# Fitting a minibinder to an aromatic and charged site on an actinomycete protein

This site posed a problem of mixed chemistry. Aromatic and aliphatic side chains lay among acidic and basic ones, along with exposed backbone groups and the end of the target chain. A binder had to cover the nonpolar surfaces while accommodating the polar groups between them.

The target was a mycothiol-dependent maleylpyruvate isomerase metal-binding domain-containing protein from Actinomycetes, possibly represented here by a single domain. The binder was an 82-residue minibinder. All structures and effects on binding below came from a prediction model and were not measured.

Target sequence: MSNPDAVIAALRTGHDSLAATVSSFAEGDLARPSGASEWDISQVLSHLGSGAEIARATLRAALDGEPPRGQDFMQSVWDRWNAMTRGDRADGFLRSDEELIALYESLDQDTRAGLRVDLGFLPAPVDLATAGRLRLSELTLHAWDVRVAFDEHATLAPEAVRQLLHGEPDLTGWLGRPEQLGGEHAVVRVTTSEPESEFALRLSEQVSVDFDLPDKADGTLRLPAEAWLRLVAGRLAPRHTPEGIATTGAADLDLLRRVFPGY

Starting binder sequence: MKLKLRDDDDDDDDDDFGDDLIDSIYYKIEKIFENDDPNEEAVEQLSSEMQFYLMRGRNPKIRKIIKKLLKQFQKLLKEREE

A model of the two together, with the target as the first chain:
Amino acid sequence: MSNPDAVIAALRTGHDSLAATVSSFAEGDLARPSGASEWDISQVLSHLGSGAEIARATLRAALDGEPPRGQDFMQSVWDRWNAMTRGDRADGFLRSDEELIALYESLDQDTRAGLRVDLGFLPAPVDLATAGRLRLSELTLHAWDVRVAFDEHATLAPEAVRQLLHGEPDLTGWLGRPEQLGGEHAVVRVTTSEPESEFALRLSEQVSVDFDLPDKADGTLRLPAEAWLRLVAGRLAPRHTPEGIATTGAADLDLLRRVFPGY
Amino acid sequence: MKLKLRDDDDDDDDDDFGDDLIDSIYYKIEKIFENDDPNEEAVEQLSSEMQFYLMRGRNPKIRKIIKKLLKQFQKLLKEREE
Repeated sequence: MSNPDAVIAALRTGHDSLAATVSSFAEGDLARPSGASEWDISQVLSHLGSGAEIARATLRAALDGEPPRGQDFMQSVWDRWNAMTRGDRADGFLRSDEELIALYESLDQDTRAGLRVDLGFLPAPVDLATAGRLRLSELTLHAWDVRVAFDEHATLAPEAVRQLLHGEPDLTGWLGRPEQLGGEHAVVRVTTSEPESEFALRLSEQVSVDFDLPDKADGTLRLPAEAWLRLVAGRLAPRHTPEGIATTGAADLDLLRRVFPGY
Repeated sequence: MKLKLRDDDDDDDDDDFGDDLIDSIYYKIEKIFENDDPNEEAVEQLSSEMQFYLMRGRNPKIRKIIKKLLKQFQKLLKEREE
């Protein structure tokens, strides 16, 4: 069941929190390495800000009954943001992310229920909650990339975790690297907390999750839901792994980190 | 139908980044064109996956390779339909 209102609320909460942090930065903070190993904080903010600009254009096109803008448009946006100073990237992010979220918030209930958004890269238009969750994932994970530069124990926003844990689309098949299994197959029973959930991680020629729980799993993994999301996103390095994660059998964290290297 | 991009690519970083991802994409392309009548769902899924990494991938070397692969994939699809 899609709930665009809860997704939009999580976007607002996540934006306000990150914006407060970014507004407090000195210039030197923007040059600091982030949790995204290839990027400093200004580059994370440039990615989030340019992505907000593109997402707003996509949403506007859907509202106007038009196809999404194409690759040339996206490249022109990226080129402009890449040419910005670190300070302009931060300021730009604050403006563009606010403009995106304000557009989401401006939509009445009939539009929230009925709008279908052609994202360009998926084969069919999606409902508003799904489009919102795709942005919420970017905002939430990259907010972590910013925060972890200052707090190695940073976690994901709980409101976002509640929306993302089993929210469509399921990207596990794209993010998993079954080549790391060396031809071995395993089913791992995953149990999360905050929120509580239980599901199967299937490690085979494809990597997938579902709720068809095995009678006898090859291994078990118990962790906070936010840590599960970070694991799948390549953001659960040993130094960022909370205490108390329990594993048995085939559920080897070092293996799972290789299966989910991040993107 | 065989791709030559891997052999002629002057990007020297093929073995440094996303060998598994890039290899997976090559393999999926080859599987799609193995048959005369490509599976439309597989075509859509691979196209979506490549575009996802172009928009959200953090590694510029991998994005450059995927951009070339997507362009070539689209060209091969068009040639098959003609």

In the starting model, binder helix 2 formed most of the interface, lying against target F121, L134, E138, W174 and Y263. Binder helix 1 met target R177, E179 and Q180, and the loop after helix 2 reached target A36, W39 and Y263. Each trial made one change to the running best, which was at first the starting design.

## 1. E49Q

E49Q, in binder helix 2, was predicted to weaken binding greatly. The glutamate had rested against target W174, and glutamine kept that contact while adding a hydrogen bond to its backbone. However, the binder moved: its S24 and Y27 engaged target E179, while binder D20 and Q45 lost their hydrogen bonds to target Q180 and W174. The new local bond apparently did not compensate for the rearrangement, and the change was dropped.

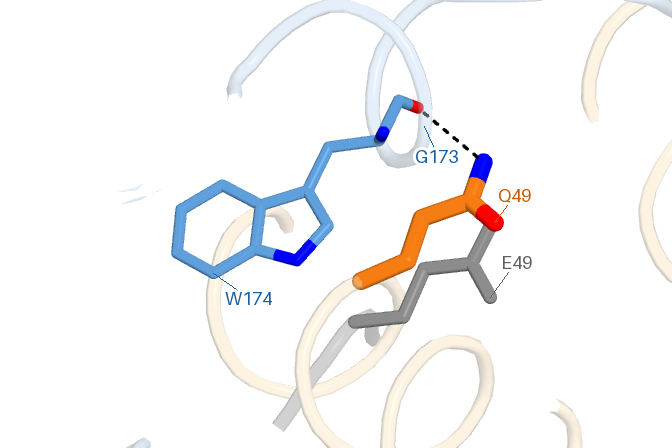
E49Q beside target G173 and W174, with the old side chain in gray, the new one in orange and target residues in blue. Only one of the repeated predictions is pictured each time, with dashes for its possible hydrogen bonds; some don't hold up in repeat predictions, and the text doesn't count them.

## 2. Q45M

Q45M, a helical turn earlier, was predicted to be tolerated, with no clear gain or loss. Glutamine had hydrogen-bonded to target W174, whereas methionine lay against target P123 and W174. Nonpolar contact seemed a fair exchange for the polar bond, but the running best kept Q45.

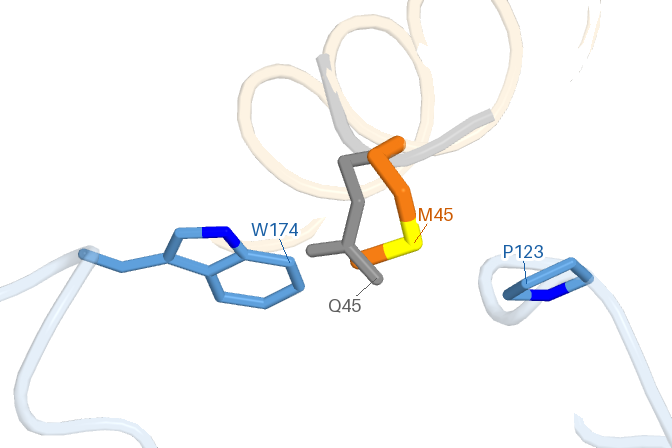
Q45M with target P123 and W174.

## 3. L21R

L21R, in binder helix 1, gave a poorer predicted binder and was discarded. Leucine had leaned against target R177, and the change replaced this contact with a close approach of positive charges. Binder F52 also lost contact with target L175, and binder R58 no longer nestled against target Y263. Repulsion between the arginines was a plausible cause.

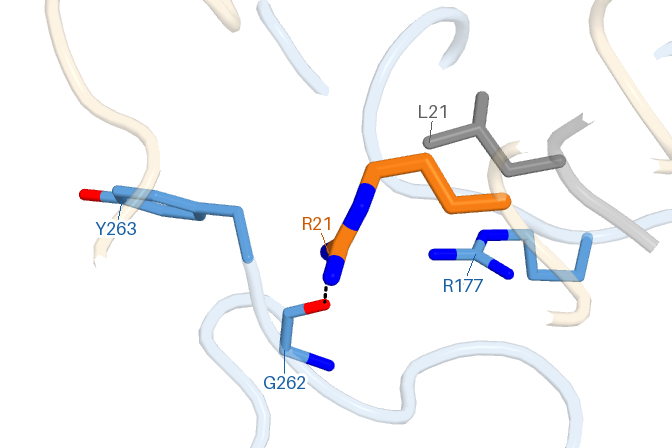
L21R with target R177, G262 and Y263.

## 4. R56K

R56K, at the end of binder helix 2, was predicted to weaken binding. Arginine had hydrogen-bonded to the backbone of target L134 and fitted against target L134, E138 and Y263. Lysine retained only the E138 contact, and the binder settled differently, losing its hydrogen bonds from D20 and Q45. Positive charge alone seemed insufficient without the reach and flat hydrogen-bonding group of arginine, which stayed.

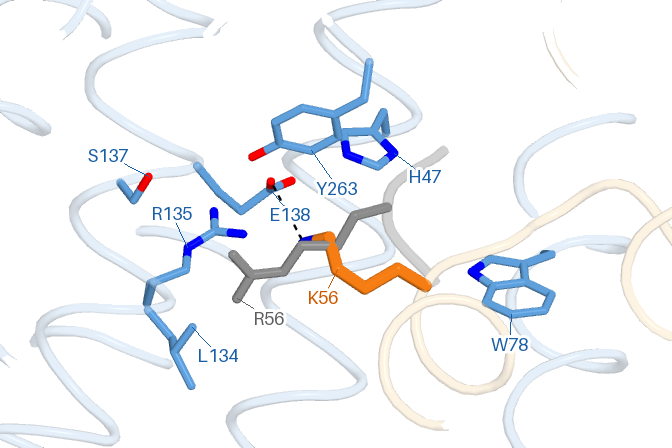
R56K among target residues including L134, E138 and Y263.

## 5. K67Y

K67Y, in binder helix 3, was a predicted loss. Lysine had only grazed target Q75, and tyrosine found no lasting partner. Farther away, binder E44 parted from target P123 and binder F52 from target L175. The slight local contact did not explain these effects. The running best was unchanged.

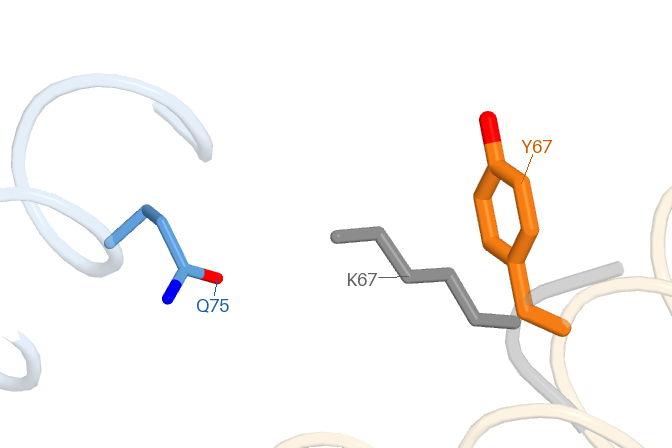
K67Y near target Q75.

## 6. L54M

L54M, in binder helix 2, left predicted binding about the same. A glancing contact with target W78 gave way to an equally faint one with target Q71. Neither hydrophobic side chain appeared to contribute much from this peripheral position, and leucine was retained.

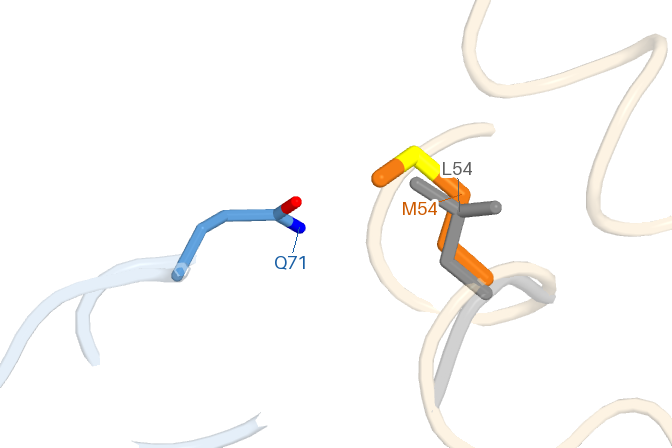
L54M near target Q71.

## 7. Q51M

Q51M, also in binder helix 2, was predicted to be damaging. Both glutamine and methionine lay against target F121, but the variant lost the hydrogen bond between binder Q45 and target W174. Methionine often suits an aromatic neighbor, and the local contacts did not reveal why it fared worse here. The change was not kept.

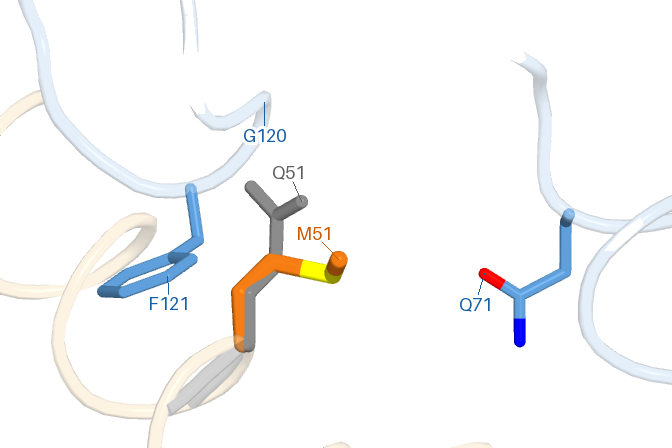
Q51M with target Q71, G120 and F121.

## 8. L21V

L21V produced a much poorer predicted binder and was set aside. Leucine had contacted target R177, but the valine variant could not be placed reliably on the target, so its contacts were unknown. Valine is shorter and less favorable in helices. Together with L21R, this suggested that the position needed an uncharged side chain with leucine's reach.

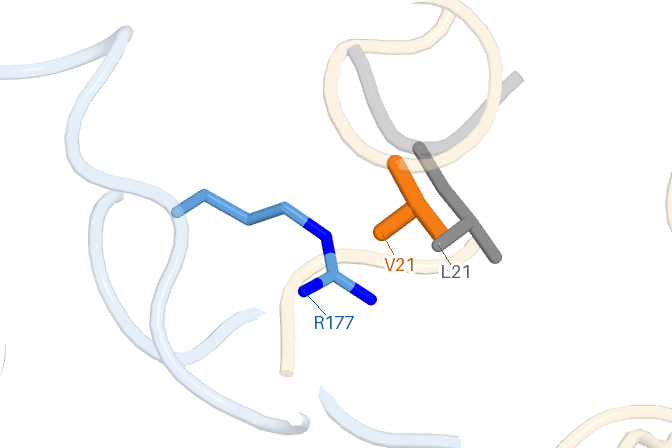
L21V laid onto the earlier design's pose, beside target R177.

## 9. Q51I

Q51I brought a large predicted loss. Glutamine had rested on target F121, whereas isoleucine left the binding arrangement too uncertain to interpret. Branching next to the backbone may have fitted poorly in this helix, although that could not account for the earlier methionine result. Q51 remained.

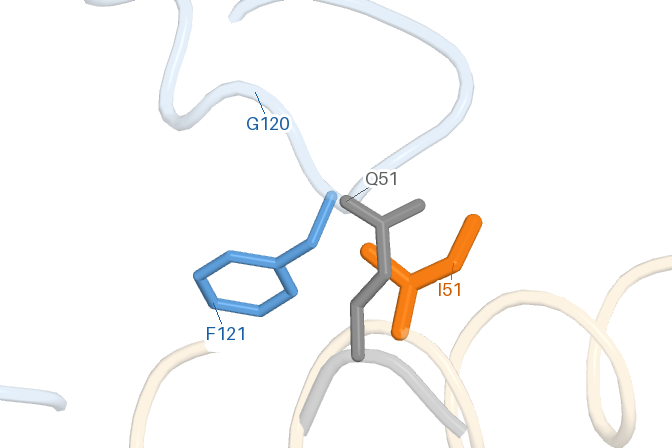
Q51I with target G120 and F121.

## 10. Q51A

Q51A was predicted to weaken binding and was not carried forward. Alanine still touched target F121, but the binder repositioned. Its F17 reached target G262 and Y263, its D15 approached the similarly charged target E38, and its D20 and Q45 lost their hydrogen bonds. Since three nonpolar replacements had all fared worse, glutamine's polar end may have mattered, though no hydrogen bond from it was evident.

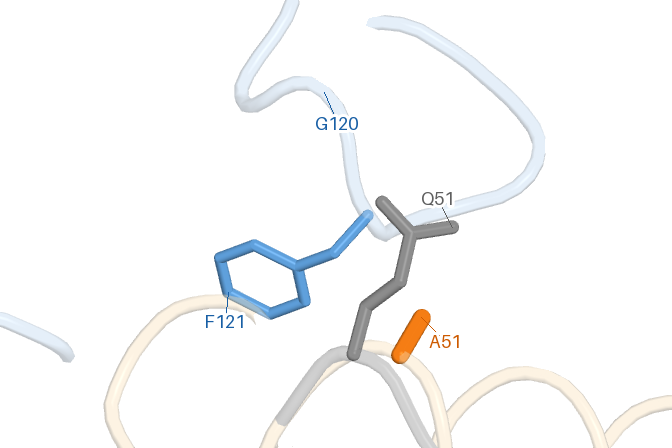
Q51A with target G120 and F121.

## 11. E49M

E49M was a predicted loss, so the starting design remained the running best. Methionine preserved the contact with target W174, yet the binder moved much as it had with E49Q. Binder S24 and Y27 met target E179, and the hydrogen bonds from binder D20 and Q45 disappeared. Both replacements removed a negative charge, suggesting that it helped to orient the binder, although no salt bridge identified a partner.

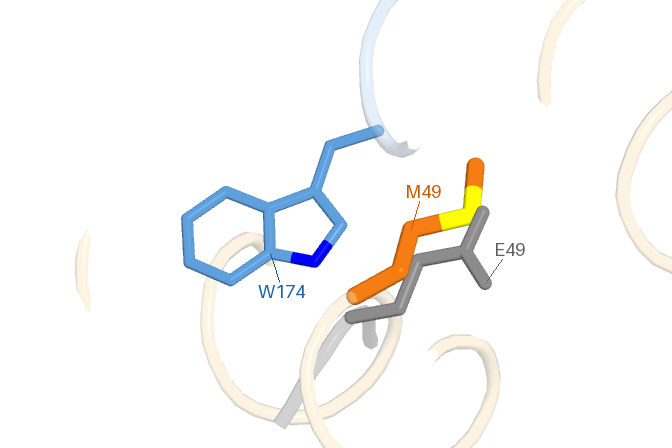
E49M against target W174.

## 12. G57S

G57S, in the binder loop after helix 2, was predicted to strengthen binding and became the running best. Glycine had brushed target Y263, and serine lightly touched target W39 as well. Binder K67 gained a hydrogen bond to target Q75, while binder Q45 and Y53 lost theirs to target W174 and R177. These exchanges did not clearly explain the gain. Serine may have steadied the loop by allowing less backbone freedom than glycine.

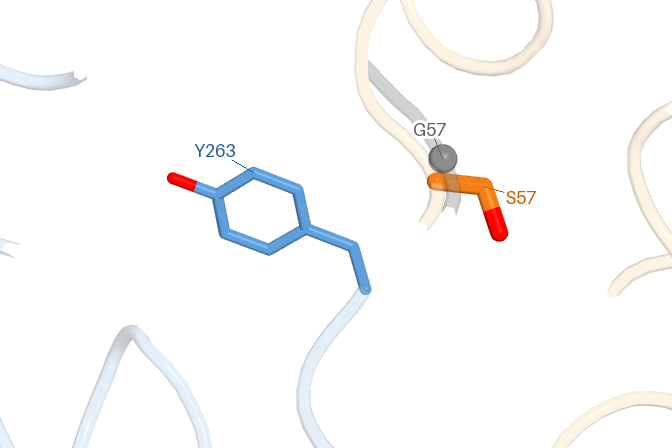
G57S near target Y263.

## 13. R56K

R56K, now made alongside S57, was predicted to be damaging. In this running best, arginine also formed a salt bridge with target E138. Lysine kept that bridge and the contact with target Y263, but lost its hold on target L134, including the backbone hydrogen bond. The binder shifted, separating its S48 from the backbone of target F121 and its F52 from target L171. Both lysine trials thus pointed to the L134 interaction as a likely reason for arginine's advantage, and R56 stayed.

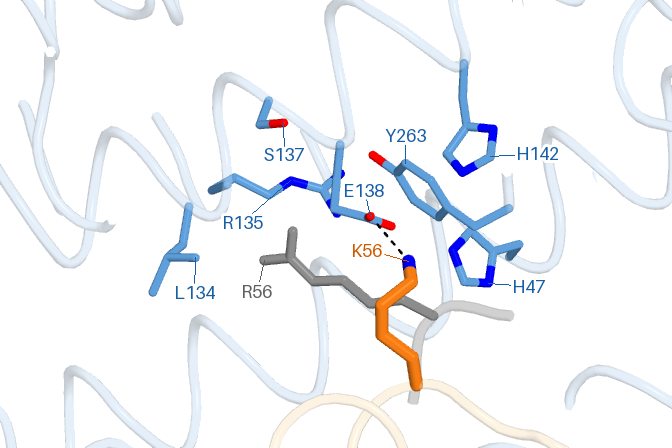
R56K in the S57 design, among target residues including L134, E138 and Y263.

## 14. R58T

R58T, in the loop next to binder S57, was predicted to be advantageous and joined the running best. Arginine had contacted target A36, W39, H142 and Y263 and formed a salt bridge with target D145, but it also sat near the positive target R235. Threonine kept the A36 and W39 contacts and the hydrogen bonding to the Y263 backbone, while giving up the rest. Relief from repulsion, or the easier fit of a compact side chain, may have outweighed the lost salt bridge.

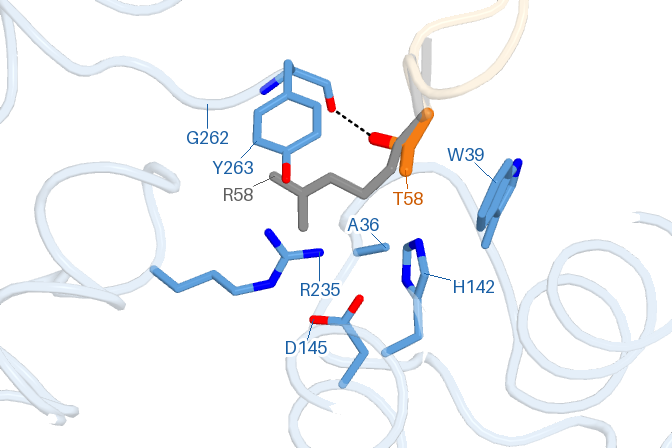
R58T among target residues including A36, W39, D145, R235 and Y263.

## 15. S48E

S48E, in binder helix 2, was predicted to weaken binding severely and was rejected. Serine had hydrogen-bonded to the backbone of target F121 and touched target W174. Glutamate spread across target F121, L122, P123 and W174 but lost that bond. Binder M55 moved from target F121 to M74, and binder L21 left target R177. A larger, charged group that could not donate a hydrogen bond probably suited this nonpolar recess poorly.

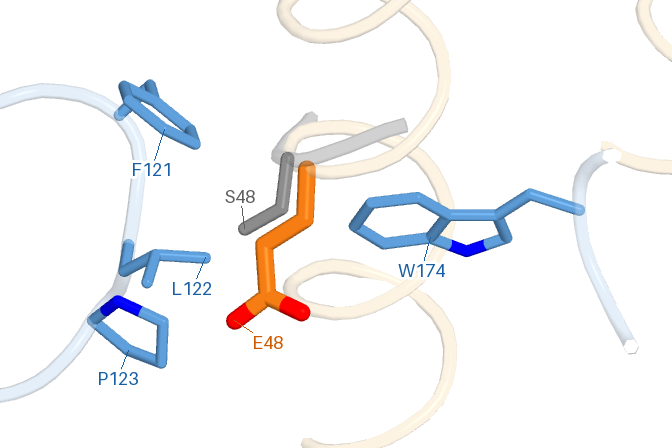
S48E with target F121, L122, P123 and W174.

## 16. D23E

D23E, in binder helix 1, made no appreciable difference to predicted binding. Neither acid maintained contact with the target, consistent with a position outside the interface. The running best kept D23.

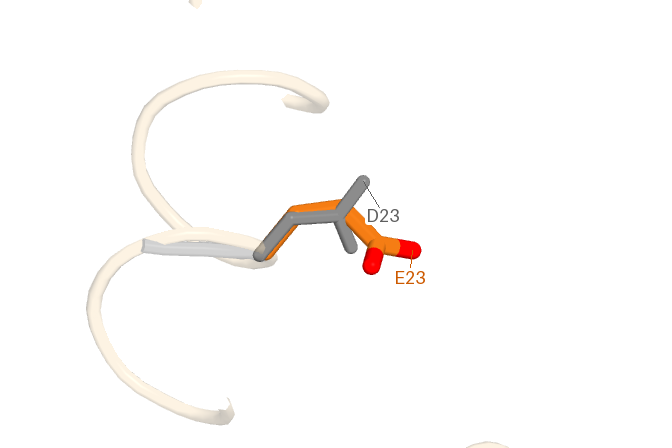
D23E, with no target residue close enough to be drawn.

## The resulting design

The best design overall carried G57S and R58T and was a far better predicted binder than the start, with a confidently modelled interface.

Final binder sequence: MKLKLRDDDDDDDDDDFGDDLIDSIYYKIEKIFENDDPNEEAVEQLSSEMQFYLMRSTNPKIRKIIKKLLKQFQKLLKEREE

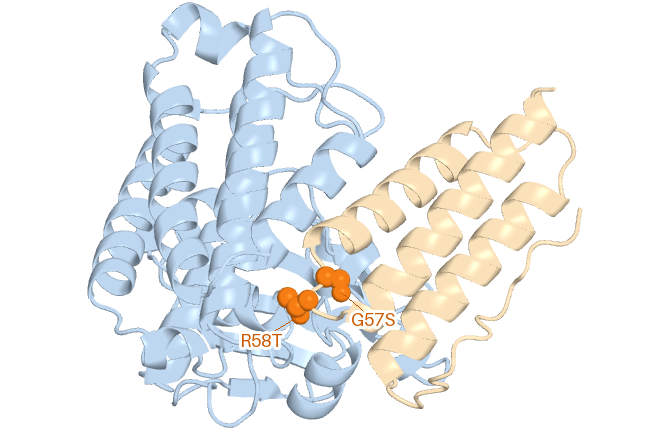
The whole final complex, with the target in pale blue, the binder in pale orange and the side chains that differ from the start as orange spheres.

## What the predictions favored at this site

Binder helix 2 carried the modelled interface. Its F52 lay against target L171, W174, L175 and Y263, its Y53 hydrogen-bonded to the backbone of target W174, and its M55 covered target W78 and F121. These three were never varied, so only their contacts supported their importance.

Among the binder positions tested, the predictions favored a small hydrogen-bond donor at 48 for the backbone of target F121, glutamate at 49 beside target W174, and glutamine at 51 against target F121. They favored arginine at 56, engaging both target L134 and E138, and leucine at 21 beside target R177. In the loop, the small polar residues serine at 57 and threonine at 58 were preferred near target W39 and Y263. Binder positions 23, 45 and 54 each tolerated the one alternative tried.

The predictions disfavored positive charge near target R177 and possibly R235, a shorter branched residue at binder position 21, and a large acid at 48. They also argued against neutralizing binder position 49, making 51 nonpolar, or placing lysine at 56 or tyrosine at 67. Additional contacts were no guarantee of a predicted gain, particularly when they displaced an existing hydrogen bond to the target backbone.